Researcher: The target is an HPt domain-containing protein from Bacteroidota: MTPTSHHIDLTYLKNMSGENNELIIEMINIYKAQIPEFIEIMKKGVDDTDWEALASIAHKAKSSVAIMGISYLSEALKEMEVRAKAKTDLETIIMYVADFERICLQSIVELDEAVKNLK

The starting minibinder is: NEEEVEEEDEIDERFMKALEKFLHQLVKRLEEQIANGGDPEEIEKILKLLKEIIDMMFDNIFNFAYFIYLLQ

Co-folded model of the target and the binder:
């Protein structure tokens, strides 16, 4: 059984910030603010079959989840961008959008716990 | 039709500013490594992180005019 609450890996963020906890927390707060917007844009892109919007948001969101070390979503968004640029496989893109929402919302709980250890 | 996305742009500005702070921190670490006869592996690691941050900053700009606007 895999750990169910360990999507994040803060090693990359710690390296980038020079282990400056104030900067780490600031980036975490920005990520938490980004997630609702990313989800809304992805869902609208699916509803409208807007291939360009889906490719753009997949590319943009990839940076944000990569900074939080969420490797599965980094790969999922890469695959989503490829399919959106090819204008194909909307059903798989819908699955990736559902994974993105579920995992990102779980990651916020993980990040809130991590922030307690940085203060 | 066309939608206004100005509210999302405030979060994008925060993200870009945070990347600039990371860039500043990495430049400081690089200067310290060079001043102290630094470890080549650590220097290479810092340079890779700098490149990745710079790439992220460009990736989060959807047009050149918007990036110039943010620098004001």
């Amino acid at each position: 059984m895999t750990p169910t609450s360990h999507h994040i890996d803060l090693t990359y963020l710690k390296n980038m910030s020079g282990e400056n906890n104030e900067l780490i927390i600031e980036m975490i707060n920005i990520y938490k603010a980004q997630i609702p917007e990313f989800i809304e844009i992805m869902k609208k892109g699916v509803d409208d079959t807007d291939w360009e919007a889906l490719a753009s948001i997949a590319h943009k969101a990839k940076s944000s989840v990569a900074i939080m070390g969420i490797s599965y979503l980094s790969e999922a968004l890469k695959e989503m961008e490829v399919r959106a640029k090819a204008k194909t496989d909307l059903e798989t893109i819908i699955m990736y959008v559902a994974d993105f929402e579920r995992i990102c919302l779980q990651s916020i709980v993980e990040l809130d716990e991590a922030v307690k250890n940085l203060k | 039709n066309e939608e206004e996305v100005e509210e999302e742009d405030e979060i994008d500005e925060r993200f870009m500013k945070a990347l600039e702070k990371f860039l500043h921190q990495l430049v400081k670490r690089l200067e310290e490594q060079i001043a102290n006869g630094g470890d080549p592996e650590e220097i290479e690691k810092i340079l890779k992180l700098l490149k990745e941050i710079i790439d992220m900053m460009f990736d989060n700009i959807f047009n050149f005019a918007y990036f110039i606007y943010l620098l004001q």

Modeller: All structures and outcomes here come from computation, not from experiment.

Researcher: The first candidate carries K45L and I53Y. Binder K45 grazes target N15, and I53 packs against target M16. What happens?

Modeller: The pair is predicted to be deleterious. Both new side chains keep those contacts, but binder E52 loses its hydrogen bond to target Y12. The bulkier tyrosine may disturb its neighbours.

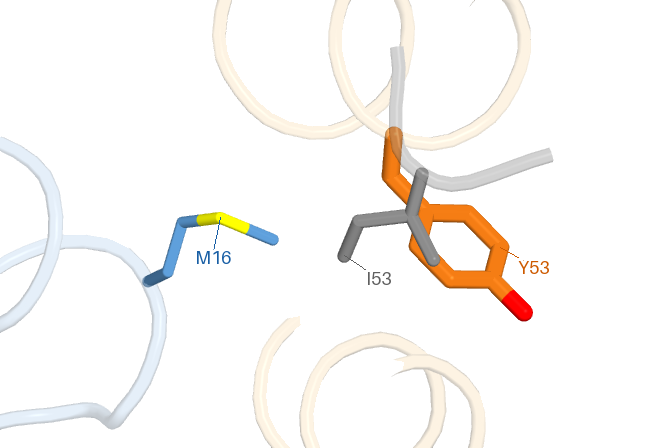
I53Y beside target M16, with the old side chain gray, the new one orange and target residues blue. The close-ups each come from a single predicted structure, whose polar contacts are dashed; the discussion ignores those that don't recur across predictions.

Researcher: What about F22L with R29Q? F22 sits among target L13, M16, S17, L23 and M27, while R29 hydrogen-bonds to the backbone of target N15.

Modeller: This candidate outperforms the start in silico and becomes the baseline. Both positions keep their partners, and binder A18 and L26 now reach target M27 and M16, respectively. The smaller leucine may let the helix settle closer, though glutamine could share the credit.

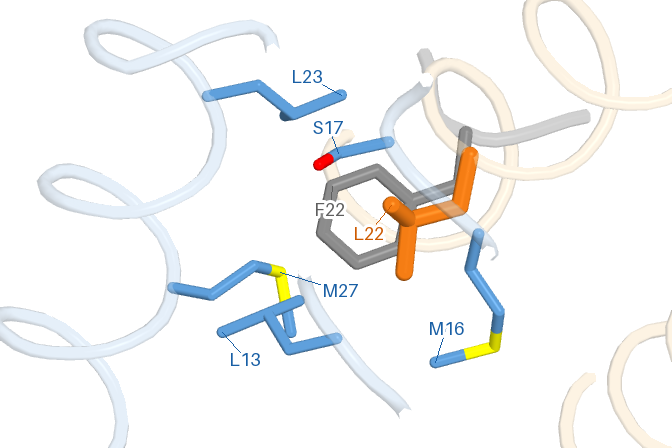
F22L among target L13, M16, S17, L23 and M27.

Researcher: And I11N with L26Y? I11 rests on target A33, and L26 on target M16.

Modeller: They are predicted to be strongly deleterious, with no reliable binding mode. Asparagine probably suits a nonpolar contact poorly, and tyrosine may be too large.

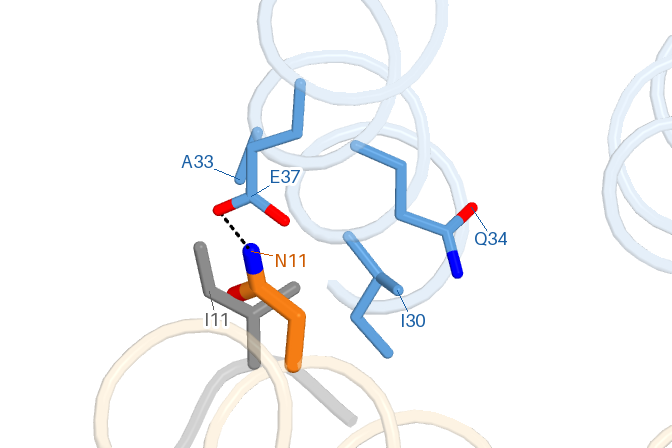
I11N with target I30, A33, Q34 and E37.

Researcher: Suppose I11, on target A33, becomes proline, alongside I53Y, where isoleucine now just brushes target M16?

Modeller: That underperforms badly in silico. Y53 packs on M16, but P11 only skims target Q34 and E37, and binder E52 again loses its bond to target Y12. Proline likely distorts the first helix.

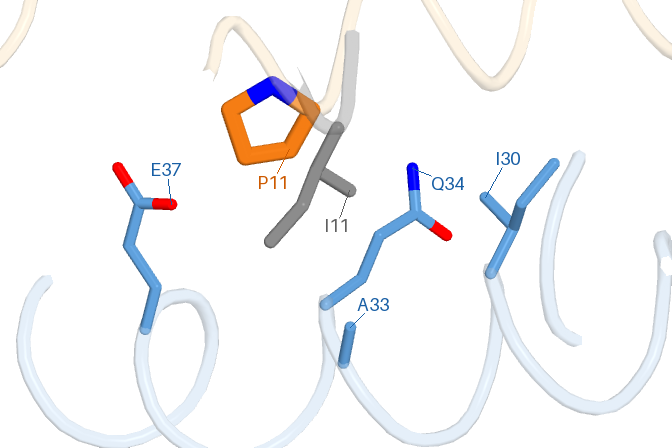
I11P with target I30, A33, Q34 and E37.

Researcher: Next come L26M and D59H. L26 touches target M16, and D59 lies against target H59.

Modeller: The combination is predicted to be deleterious. Both contacts survive, the new histidine adds a hydrogen bond to target H59, and binder R14 replaces K21 in a salt bridge with target E26. These contacts don't explain the decline.

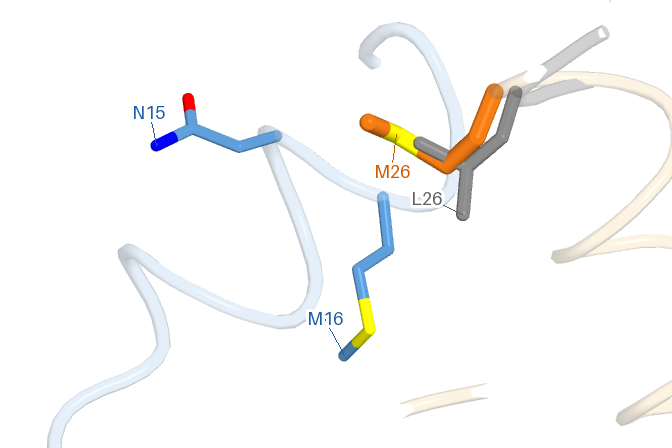
L26M beside target N15 and M16.

Researcher: How do M56D and D59Y fare? M56 covers target Y12, S63 and I67, and D59 meets target H59.

Modeller: They underperform by a wide margin in silico. Y59 still meets the histidine, but D56 keeps only a faint contact with S63. A short, charged group is probably a poor substitute on this largely hydrophobic patch.

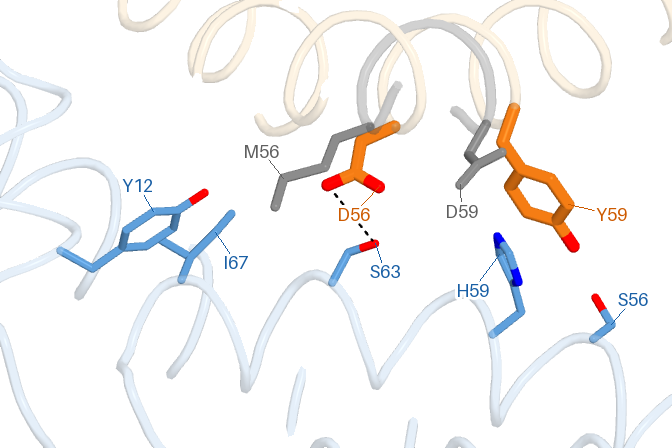
M56D and D59Y with target Y12, S56, H59, S63 and I67.

Researcher: What of L19N with D59N? L19 lightly contacts target I67, and D59 rests on target H59.

Modeller: The prediction is strongly deleterious, and the binder finds no trustworthy placement. L19 may support the binder's own hydrophobic core, though either mutation could be responsible.

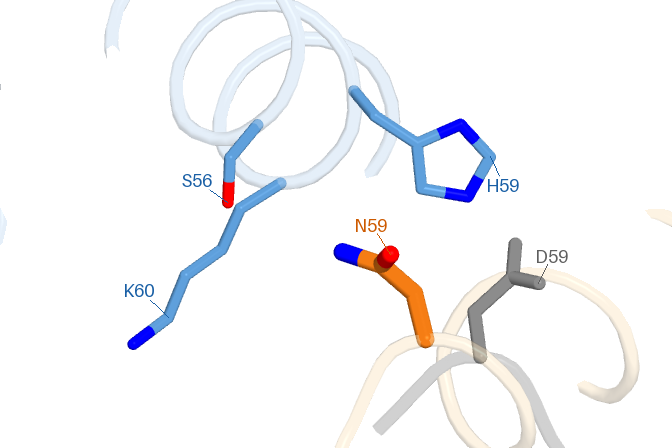
D59N with target S56, H59 and K60.

Researcher: Consider F15Y and Q25S. F15 packs against target M27, I30 and I67, and Q25 against target S17.

Modeller: These are predicted to be beneficial, and both join the baseline. Y15 keeps that packing, reaches target Q34 and hydrogen-bonds to target S63. S25 bonds to the backbone of target M16, S17 and G18, and binder Q29 gains a bond to the M16 backbone. Both hydroxyls plausibly help, and serine's small size may allow a closer approach.

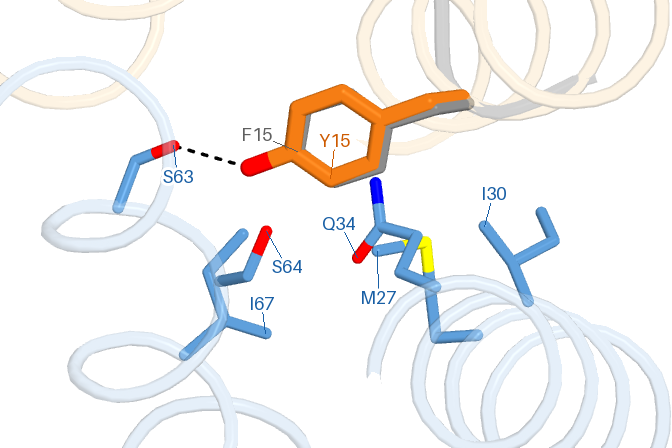
F15Y among target M27, I30, Q34, S63, S64 and I67.

Researcher: What do A18F and M56V do? A18 faces target M27, and M56 spans target Y12, S63 and I67.

Modeller: In silico, they underperform severely. The binder shifts, neither new residue holds a stable contact, and binder L22 loses target L13, L23 and M27. Phenylalanine may not fit, while valine may be too short.

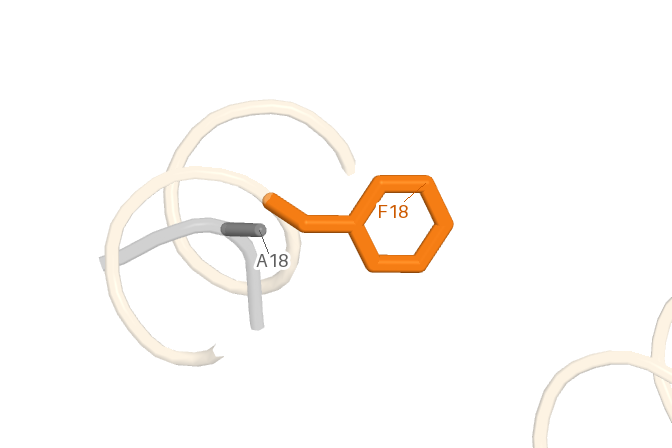
A18F, with the old binder overlaid on the new pose and no target residue near enough to draw.

Researcher: And A18E with M56A, replacing the same contacts to target M27 and the Y12 patch?

Modeller: This too is predicted to be highly deleterious. The binder docks differently, with neither position steadily engaged. Crowding at 18 and lost packing at 56 are both plausible causes.

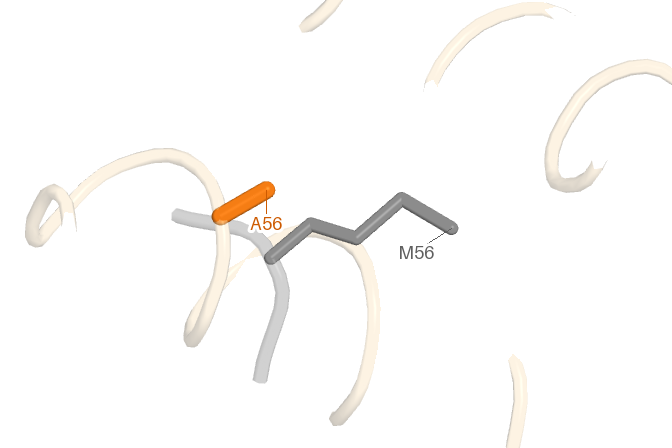
M56A, with the old binder overlaid on the new pose and no target residue near enough to draw.

Researcher: Take L22T with K45G. L22 nestles among target L13, M16, S17, L23 and M27, while K45 skims target N15.

Modeller: The candidate greatly underperforms the baseline in silico. T22 retains only M16, G45 makes no lasting contact, and binder Y15 loses target M27. Threonine seems too small and polar for this site, and glycine may weaken the second helix.

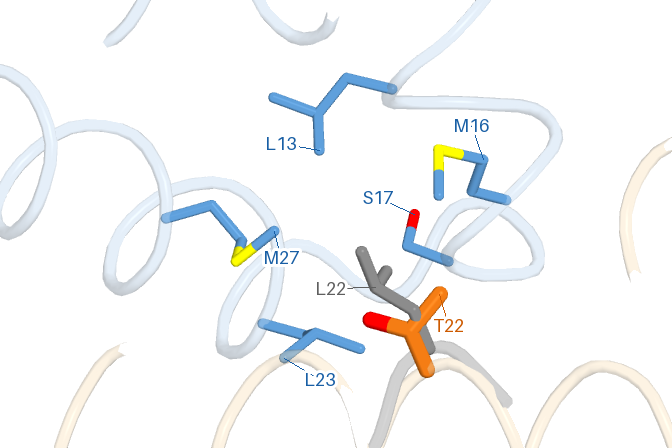
L22T among target L13, M16, S17, L23 and M27.

Researcher: How about M56Y and N63A? M56 lies across target Y12, S63 and I67, while binder N63 has no consistent partner.

Modeller: They are predicted to be neutral, so the baseline stands. Y56 preserves the packing and hydrogen-bonds to Y12, while A63 stays unengaged and binder A18 loses target M27. Position 56 appears to accept another large side chain that covers the patch.

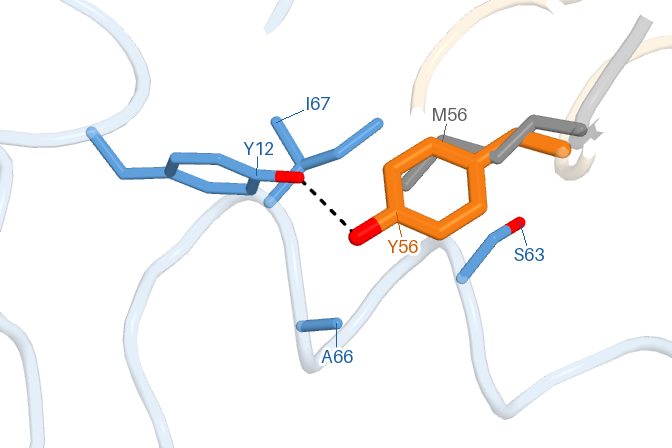
M56Y with target Y12, S63, A66 and I67.

Researcher: Then Y15W with L49M? Y15 contacts target M27, I30, Q34, S63 and I67, and L49 contacts target Y12, N15 and M16.

Modeller: In silico, this performs on a par with the baseline and is not kept. W15 retains the packing and the bond to S63, and adds target S64. M49 keeps leucine's partners, though binder M56 loses target Y12. Both sites seem to tolerate similar chemistry.

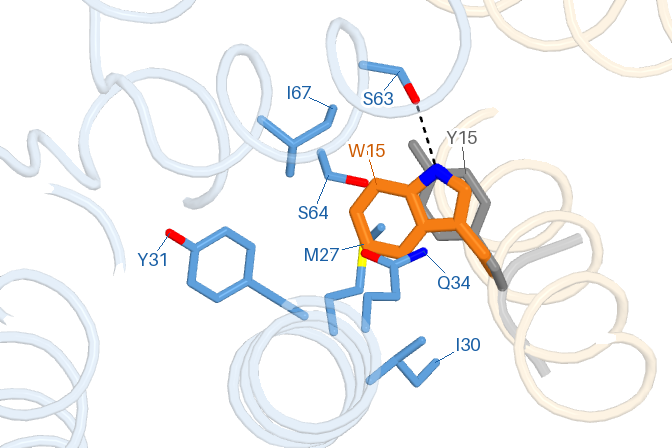
Y15W among target M27, I30, Y31, Q34, S63, S64 and I67.

Researcher: What about E8N and K45R? E8 sits against the like-charged target E37, and K45 brushes target N15.

Modeller: The predicted effect is neutral, and neither is carried forward. N8 trades the charge repulsion for a hydrogen bond to E37, while R45 remains marginal. These edge positions probably matter little.

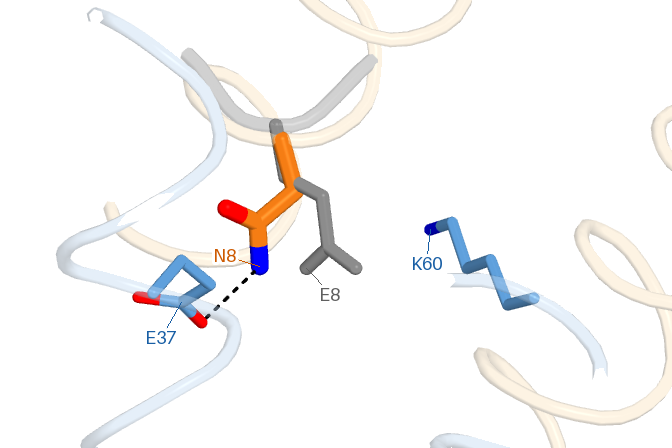
E8N with target E37 and K60.

Researcher: And L26V with D59N? L26 packs on target M16, and D59 now only grazes target H59.

Modeller: A strongly deleterious effect is predicted. V26 still touches M16, and N59 gains a backbone hydrogen bond with H59, but binder Q29 and L49 lose their M16 contacts. Valine may loosen that cluster, although D59N also appeared in an earlier poor candidate.

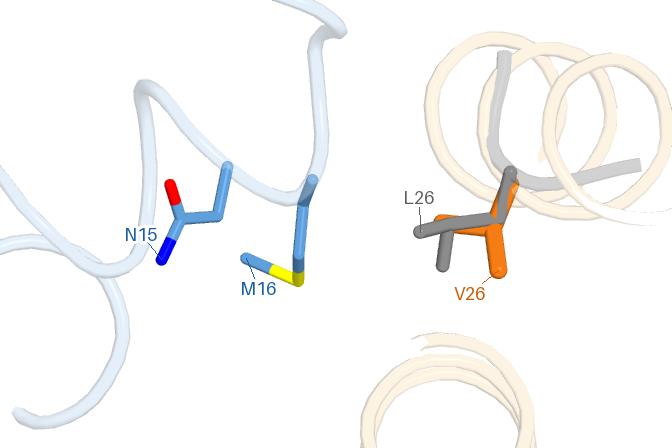
L26V beside target N15 and M16.

Researcher: Now D12E and E52K. D12 forms a salt bridge with target K60, and E52 packs on and hydrogen-bonds to target Y12.

Modeller: Together they underperform in silico. E12 keeps the bridge, but K52 only packs on Y12. Binder Y15 and Q29 also lose their bonds to target S63 and M16, respectively. Lysine cannot accept a hydrogen bond as glutamate does, which may contribute.

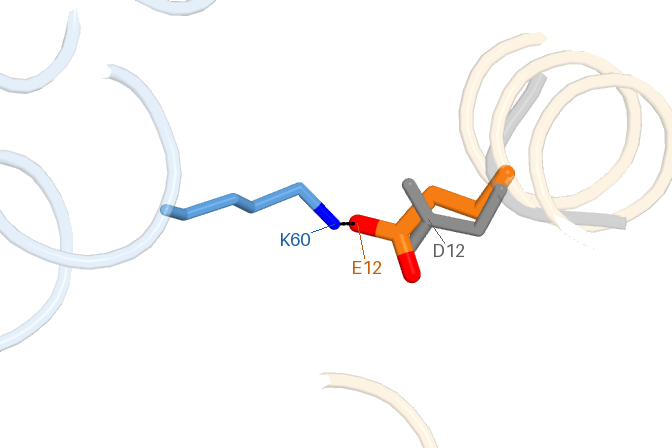
D12E beside target K60.

Researcher: What happens with A18R and L22E? A18 touches target M27, and L22 fills the site around target L13, M16, S17, L23 and M27.

Modeller: They are predicted to be deleterious. The binder adopts another orientation, and neither residue keeps a steady contact. Burying charges against this hydrophobic surface is likely costly.

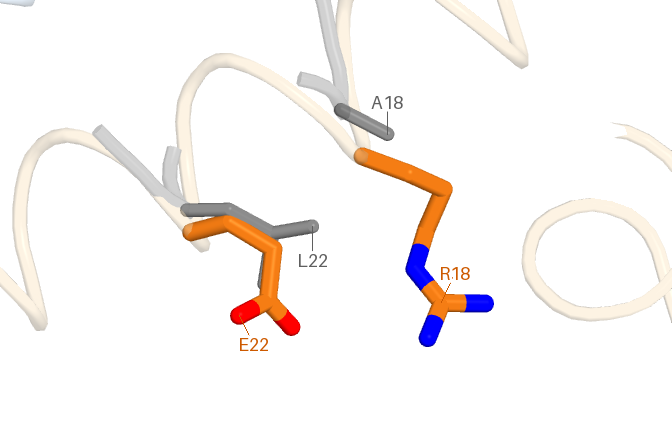
L22E and A18R, with the old binder overlaid on the new pose and no target residue near enough to draw.

Researcher: Which design is best overall?

Modeller: The one carrying F15Y, F22L, Q25S and R29Q, which far outperforms the start in silico and has a confidently predicted interface: NEEEVEEEDEIDERYMKALEKLLHSLVKQLEEQIANGGDPEEIEKILKLLKEIIDMMFDNIFNFAYFIYLLQ

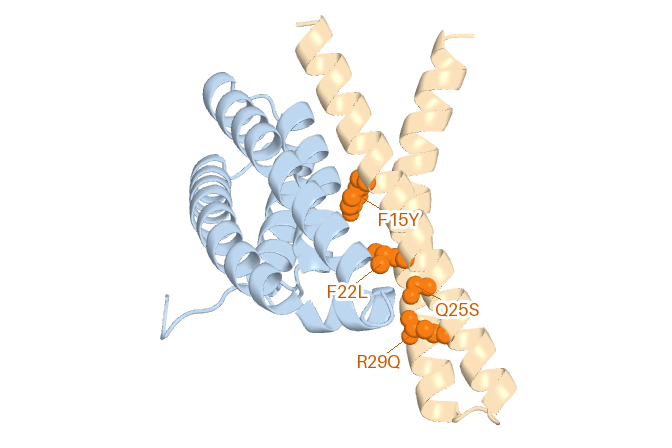
The final complex, with the target pale blue, the binder pale orange and side chains changed from the start as orange spheres.

Researcher: What does this target want from a binder?

Modeller: The predictions favor a hydrophobic centre. That means leucine at binder 22 against target L13, M16, L23 and M27, and tyrosine or tryptophan at binder 15, packing on target M27, I30 and I67 and bonding to S63. Binder 56 suits methionine or tyrosine over target Y12 and I67. Binder I11, a small A18, L26, and leucine or methionine at 49 complete the packing.

Around that centre, they favor serine at binder 25 and glutamine at 29 to bond with the target backbone from N15 to G18. Acids at binder 12 and 52 pair with target K60 and Y12, respectively.

They disfavor bulk or charge at binder 18, polar residues at 22, short side chains at 56 and proline within the first helix. Every candidate altering 11, 26, 53 or 59 also fares worse. Because the mutations all come in pairs, each single-position preference remains an inference.